# Minibinder design review: a bacterial FAS1 domain-containing protein

Target: MAAALPTLPNRATLAKLVTAAKLQATLAGPGPYTLFAPSDEAFTRLPAGALDTLLKPESAPTLATIIKYHVVAGALTADQLKAQITAGGGKATLTTLAGQPLIAGLGPNGNIELTDTAGIKSYVDTADIKETNGVVHLTNGMSVPKLG

Starting design: QRQAARDAELQEYEQQLSAYRLAEIILQPLLRKKRKKKGLTAEEQKQYKNFMEFAKQYEEAMKKFREAQQ

Structure prediction before any mutation:
């Protein structure tokens, strides 16, 4: 899963962040895992220098939490997520590897909507990229965990 | 058609809000140091100025979004 990120469209930044967080081995493990992978565009909205700061070793614990918030145990296809959403009355609570909930729902166009701990939404724009140890869904934006 | 344009505008607003929250998390040690009125290195002062410019642009974008919702 981690080794495939540089080959996915516009996911080079996430690939670099996974390496900086030292999570390559974790995401290469047996899983299975589901990864919600934000686009490079999501990071271009940060202020100048912020991404460089995130890549520094002193930020590694913060970065690891951010990346783990995008990872759920289990290989959840879009259809499986939609089934969980329906069973949950319009939402499914996903427990991330960061130990914080990420809420899946259906957006206005019927695509999967992710709601983070602050109520901010992002959307799956390309679903069901199969990996040997799980599934990757490409998203248009970041999900942001609580820190501190 | 107006609903689709409104949905796209809301999605852009949420991406800007997400970036602002992420920037606060990334820069929390610097922002805390500034709030405690501790001296900043030249590099820290530059990063603080970049964040303040970013925060100003963010506030302007949120104002425009709120006005469009009226």
């Amino acid at each position: 899963m981690a080794a495939a990120l540089p080959t996915l469209p516009n996911r080079a930044t996430l690939a670099k962040l996974v390496t900086a967080a030292k999570l390559q081995a974790t995401l290469a493990g047996p899983g299975p895992y589901t990864l919600f992978a934000p686009s490079d565009e999501a990071f271009t909205r940060l202020p100048a220098g912020a991404l460089d700061t995130l890549l520094k070793p002193e930020s590694a614990p913060t970065l690891a939490t951010i990346i783990k918030y995008h990872v759920v145990a289990g290989a959840l296809t879009a259809d499986q997520l939609k089934a969980q959403i329906t069973a949950g009355g319009g939402k499914a609570t996903l427990t991330t590897l960061a130990g914080q909930p990420l809420i899946a729902g259906l957006g206005p166009n019927g695509n999967i909507e992710l709601t983070d701990t602050a109520g901010i939404k992002s959307y799956v724009d390309t679903a069901d990229i199969k990996e040997t140890n799980g599934v990757v869904h490409l998203t248009n934006g970041m999900s942001v965990p609580k820190l501190g | 058609q107006r609903q689709a344009a409104r949905d796209a505008e809301l999605q852009e607003y949420e991406q800007q809000l997400s970036a602002y929250r992420l920037a606060e998390i990334i820069l929390q040690p610097l922002l805390r140091k500034k709030r405690k009125k501790k001296g900043l290195t030249a590099e820290e002062q530059k990063q603080y100025k970049n964040f303040m410019e970013f925060a100003k642009q963010y506030e302007e974008a949120m104002k425009k979004f709120r006005e469009a919702q009226q």

Every structure and outcome here came from a computed prediction, and none was measured.

## Helix 1 and the target's strands

Predicted binding with L17M and K36R together improved over the starting design. Met17, on helix 1, rested against target Ile120 as the leucine had, and position 36 made no lasting contact before or after. Nearby, binder Glu14 left target Lys121 and formed a hydrogen bond with target Tyr123. Flexible methionine may have fitted the surface better, but neither swap was tested alone. Both were carried forward, and this variant became the reference.

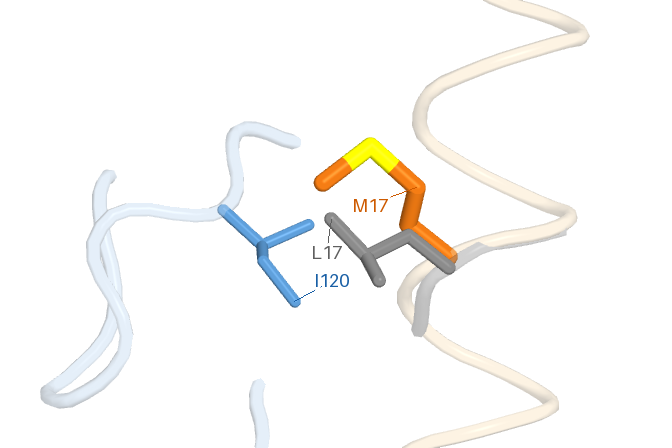
L17M beside target Ile120, with the old side chain in gray, the new one in orange and target residues in blue. Each close-up shows one of several predicted models, with close polar atoms joined by dashes; only those that persist from model to model count as bonds in the text.

Following L27T, the binder was expected to hold the target less tightly than the reference. Leu27 had lain against target Thr53, a contact the shorter threonine did not keep. Binder Ile26 also lost target Leu46, and Glu14 lost its hydrogen bond. Leucine's nonpolar reach probably helped seat this stretch of helix.

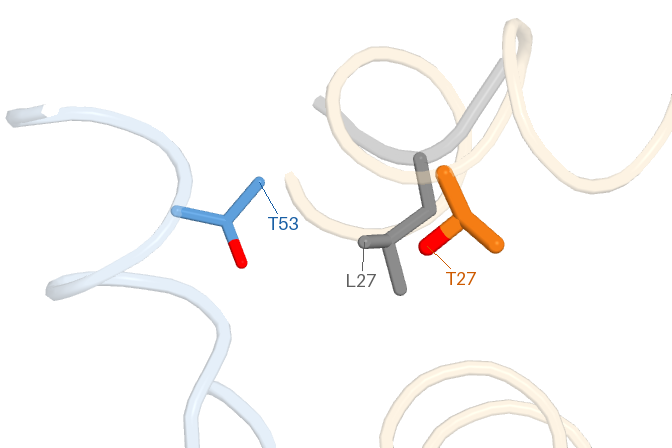
L27T and target Thr53.

Next came Q11R, which made no real difference to predicted binding. Glutamine and arginine both leaned on target Tyr123. Either can lay its methylene groups against an aromatic ring, and the added charge found no steady partner.

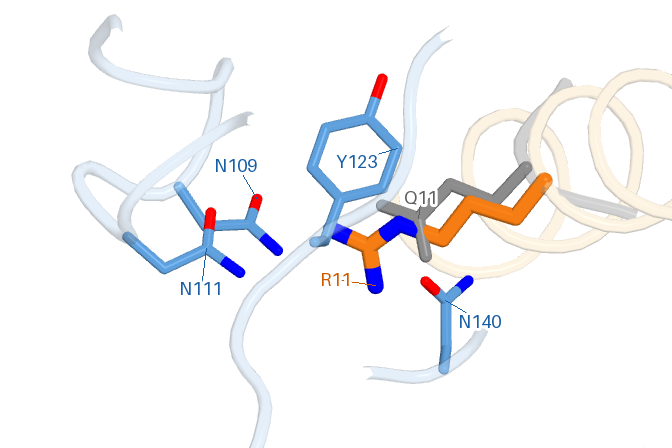
Q11R among target Asn109, Asn111, Tyr123 and Asn140.

Per the model, R21Q probably left recognition of the target intact. Gln21 kept the arginine's contact with target Val144 and also touched target Ile120. These nonpolar neighbors apparently needed only the stem of the side chain, so the charge was dispensable.

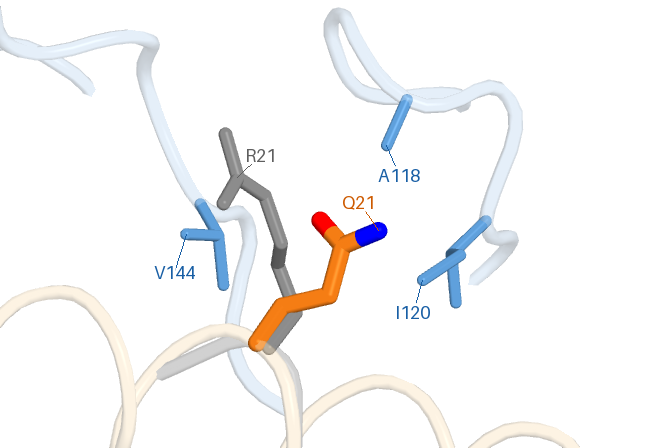
R21Q with target Ala118, Ile120 and Val144.

## The middle of helix 1

Once L22E and Q28H were made, the predicted interaction was severely undermined, and the binder could no longer be placed reliably on the target. Leu22 had sat among target Leu46, Ile66 and Met142, while Gln28 had no regular partner. Burying a carboxylate among nonpolar side chains is costly, which made L22E the likelier cause, although the swaps were not separated.

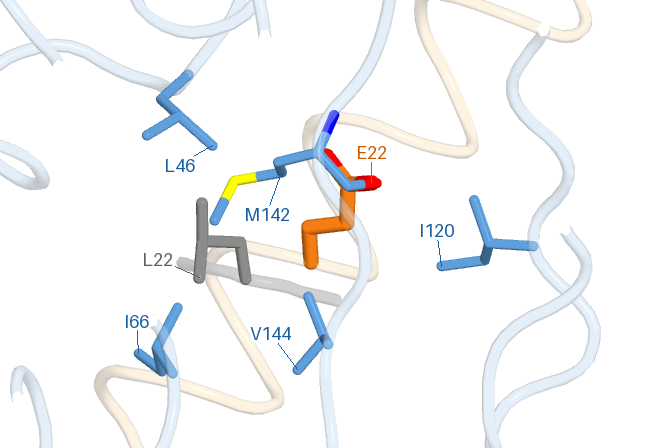
L22E amid target Leu46, Ile66, Ile120, Met142 and Val144.

For Q15T with S18V, predicted binding deteriorated sharply relative to the reference. Thr15 still touched target Arg45 but lacked the glutamine's hydrogen bond to it. Val18 met target Ile120 and Met142, giving up the serine's hydrogen bond to the Met142 backbone. Binder Gln11 and Glu14 both lost their contacts with target Tyr123. The missing hydrogen bonds may have mattered, as may the poor helix-forming tendency of both β-branched replacements.

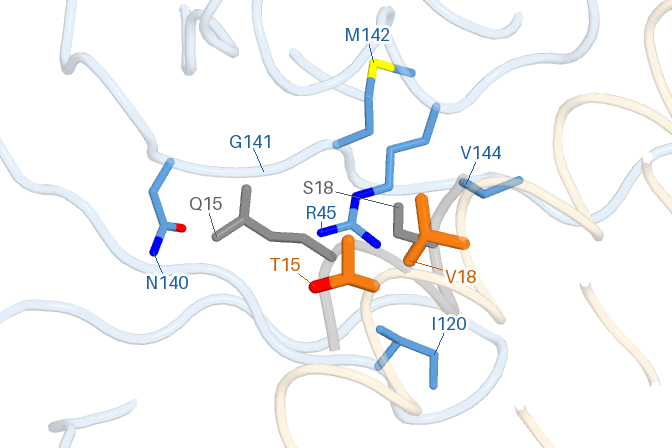
Q15T and S18V with target Arg45, Ile120, Asn140 and Met142.

Modelled binding with M17Y and S18W worsened greatly. Tyr17 stayed on target Ile120. Trp18 spread across target Ala42, Ile120 and Met142 without the serine's backbone hydrogen bond, and binder Ile26 lost target Leu46. As with valine, more nonpolar contact at position 18 came with a poorer result. That suggested a site suited to a small hydroxyl, though both replacements had come with a second swap.

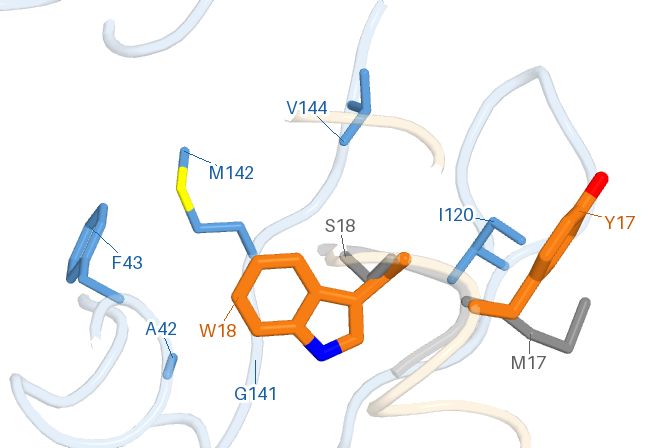
M17Y and S18W near target Ala42, Phe43, Ile120 and Met142.

## The edges of the interface

Following Q47H, on helix 2, the binder was predicted to bind about as tightly as the reference. Gln47 had formed a hydrogen bond with target Thr53, whereas histidine lay against target Gly49. That bond therefore seemed replaceable, as polar contacts often are where water competes for them.

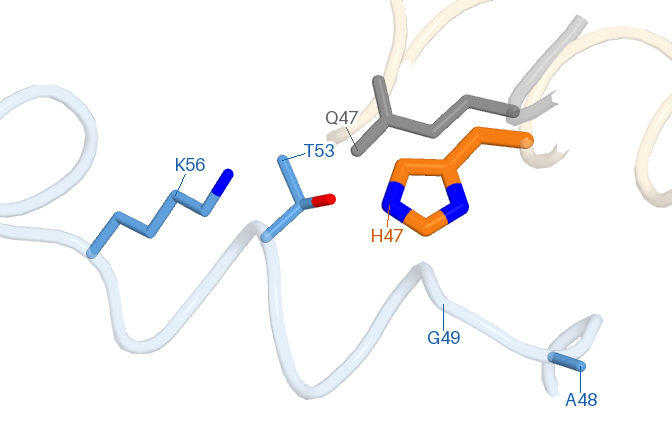
Q47H beside target Ala48, Gly49, Thr53 and Lys56.

The next variant paired E12L with Q28R and left predicted binding essentially unchanged. Leu12 only grazed target Arg45, where the glutamate had made a salt bridge. Arg28 gained a hydrogen bond to the backbone of target Leu147, where the glutamine had been idle. The loss and gain may have cancelled, or both may have counted for little.

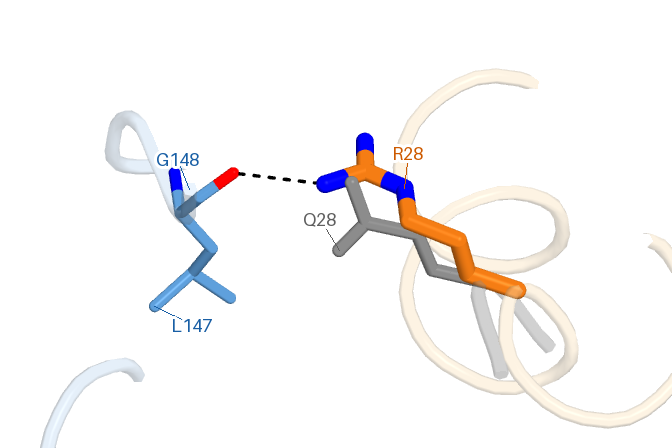
Q28R near target Leu147 and Gly148.

Per the model, Q1S probably enhanced recognition of the target. Neither residue engaged the target from the loop at the binder's N-terminus, so the contacts did not explain the gain. Serine often caps the start of a helix, but such a role here was only conjecture. This variant became the reference, keeping L17M and K36R.

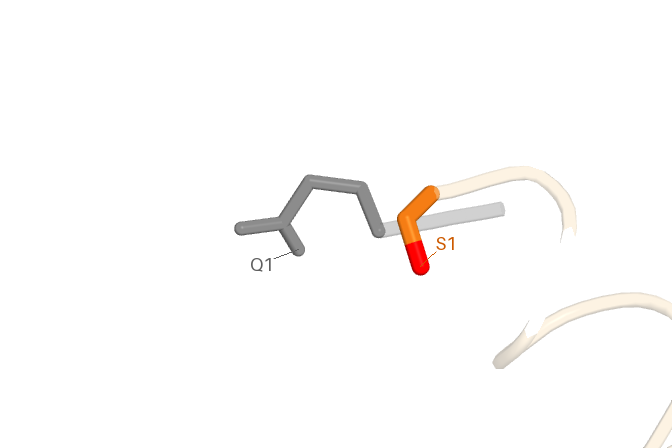
Q1S, with no target residue near enough to be drawn.

Once D7Q was made, the modelled interaction was preserved at about the level of the reference. Asp7 had only brushed target Pro108, and the longer, neutral glutamine settled against it. Firming up this peripheral contact seemed to add little.

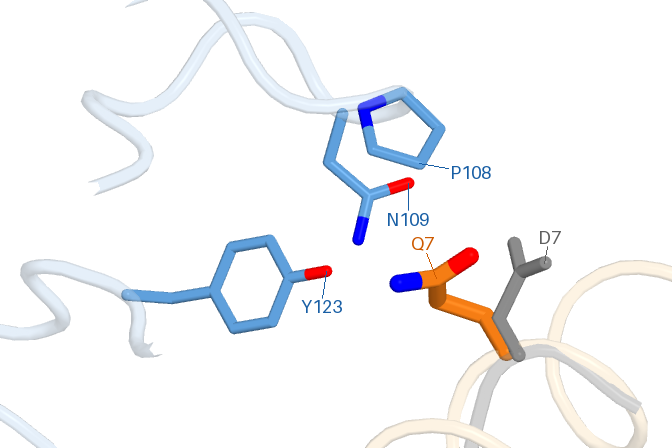
D7Q with target Pro108, Asn109 and Tyr123.

For Q47R, predicted binding deteriorated relative to the reference. In this reference, Gln47 touched target Gly49 and formed a hydrogen bond with the backbone of target Ala48. Arginine kept the Gly49 contact but bonded instead to the Gly49 backbone and to target Thr53, while binder Leu22 lost target Ile66. Since histidine had been tolerated without the Ala48 bond, arginine's length or charge was the likelier problem, perhaps shifting the binder off its nonpolar seat.

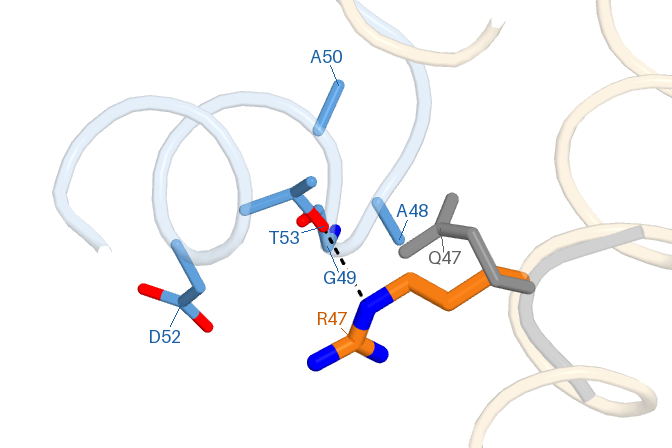
Q47R along target Ala48, Gly49, Asp52 and Thr53.

## Around the target's Arg45 to Thr53 stretch

Computed binding with Q15L held. Leucine lay against target Arg45 and Asn140 just as the glutamine had, though binder Arg21 lost target Ala118. Position 15 evidently did not need an amide, so the missing hydrogen bond at Thr15 was unlikely to explain the earlier Q15T and S18V result by itself.

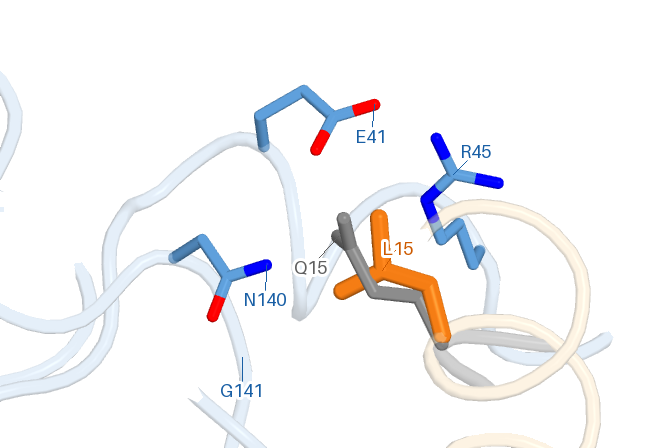
Q15L with target Glu41, Arg45, Asn140 and Gly141.

Following F54H, on helix 2, the binder was expected to bind less tightly. Histidine kept the phenylalanine's contact with target Pro47 and added a hydrogen bond to the backbone of target Arg45, while binder Glu14 lost its bond to target Tyr123. Proline stacks well against aromatic faces, and the smaller, more polar ring probably covered it less well. The new hydrogen bond did not compensate.

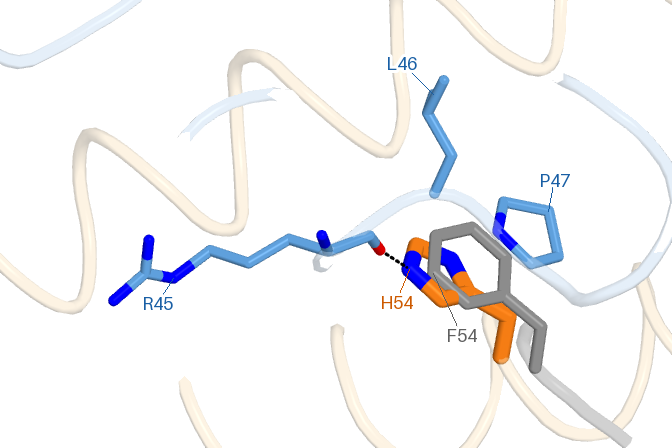
F54H beside target Arg45, Leu46 and Pro47.

Then came Q3L with A19V, a pair that hurt predicted binding. Position 3 stayed clear of the target. Val19 kept the alanine's contact with target Arg45 and reached target Leu46, while binder Leu22 moved from target Ile66 to target Phe43. The extra bulk may have nudged Leu22 out of place, although an effect of Q3L could not be excluded.

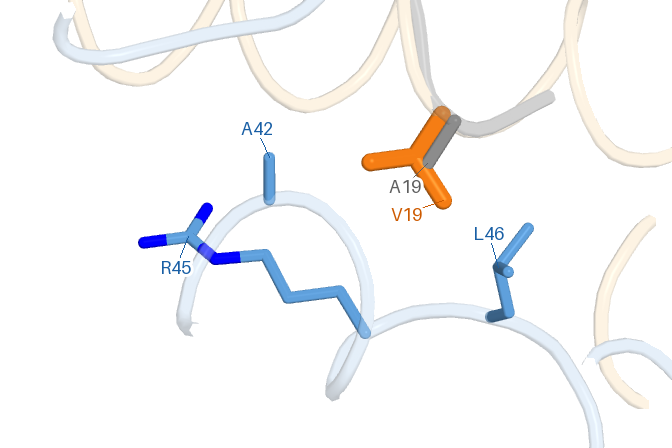
A19V with target Ala42, Arg45 and Leu46.

Per the model, Q15F with Q47R probably impaired recognition severely. Phe15 kept the glutamine's contacts with target Arg45 and Asn140 and extended to target Gly141. Arg47 again traded the bond to target Ala48 for one to target Thr53, and here its positive charge lay close to target Lys56. Binder Glu14 also lost its hydrogen bond. The drop exceeded that of Q47R alone, suggesting that an aromatic ring at position 15 added a cost, at least in this pairing.

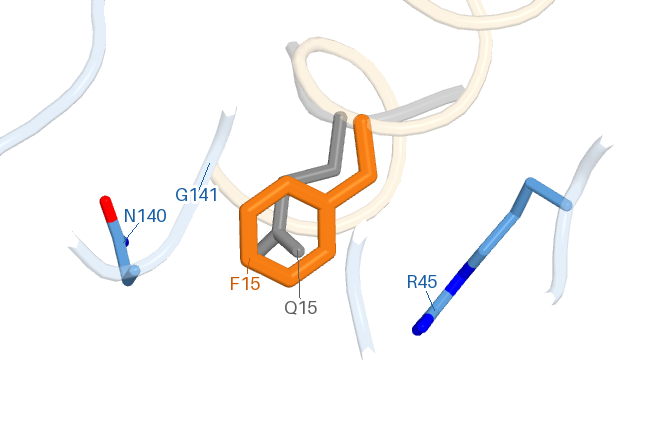
Q15F near target Arg45, Asn140 and Gly141.

Once L27R was made, the predicted interaction was undermined. Like threonine, arginine failed to keep the leucine's contact with target Thr53, so length alone seemed insufficient and nonpolar character important. Binder Ile26 lost target Ala50 and Glu14 lost its hydrogen bond. On helix 2, Glu43 lost its salt bridge to target Lys56, and Glu44 approached the like-charged target Glu58.

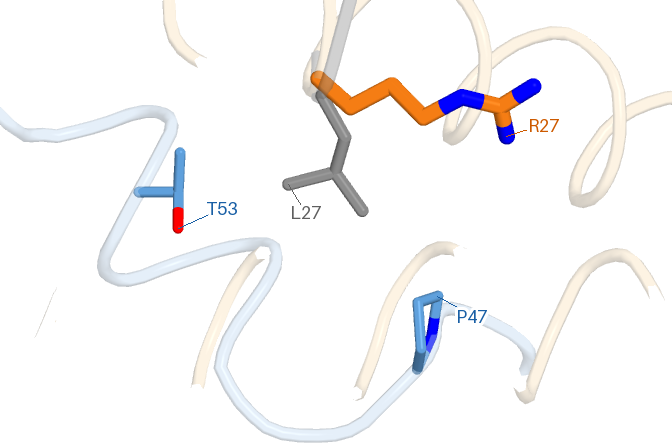
L27R with target Pro47 and Thr53.

For Q47Y with F51L, predicted binding fell steeply relative to the reference. Tyr47 lay on target Gly49 and Thr53 without the glutamine's bond to target Ala48. Leu51 met target Pro47, which the phenylalanine had only skimmed. On helix 1, however, Leu27 lost target Thr53, Ile26 lost target Leu46 and Glu14 lost its hydrogen bond. The bulky tyrosine may have displaced Leu27, but the two swaps could not be disentangled.

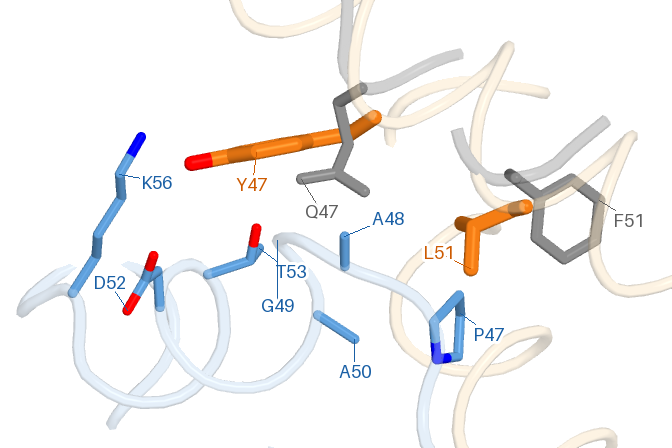
Q47Y and F51L with target Pro47, Ala48, Gly49, Thr53 and Lys56.

## The resulting design

The best design overall carried Q1S, L17M and K36R. It was predicted to bind better than the starting design, with a confidently modelled interface.

Final design: SRQAARDAELQEYEQQMSAYRLAEIILQPLLRKKRRKKGLTAEEQKQYKNFMEFAKQYEEAMKKFREAQQ

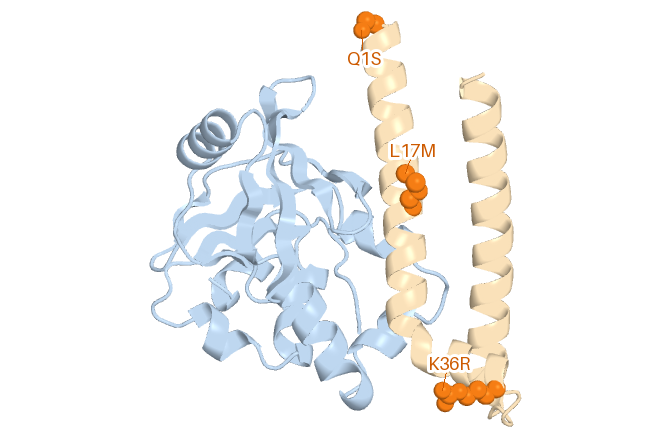
The whole final complex, with the target in pale blue, the binder in pale orange and side chains that differ from the start as orange spheres.

## What this target wants from a binder

The predictions favored a nonpolar core on helix 1: Leu22 among target Leu46, Ile66 and Met142, the unvaried Ile26 across target Leu46, Ala50, Thr53 and Leu54, and Leu27 on target Thr53. On helix 2, they preferred phenylalanine to histidine at position 54, over target Pro47. The evidence from paired swaps was less direct, but favored a small Ser18 bonded to the backbone of target Met142, a small Ala19, and Met17 against target Ile120.

Binder positions 7, 11 and 21 each tolerated another polar side chain, as did positions 12 and 28 when changed together to leucine and arginine. Medium-sized residues suited position 15 (glutamine or leucine) and position 47 (glutamine or histidine). Ser1 was worth keeping despite having no target contact.

The predictions argued against polar residues at position 27 and arginine at 47, and more tentatively against charge at 22 and added bulk at 15, 18, 19 or 47. New contacts were a poor guide, since several weaker variants gained them at the swapped position while Leu22, Ile26 or Leu27 lost theirs. Keeping that core seated looked more valuable than adding hydrogen bonds around it.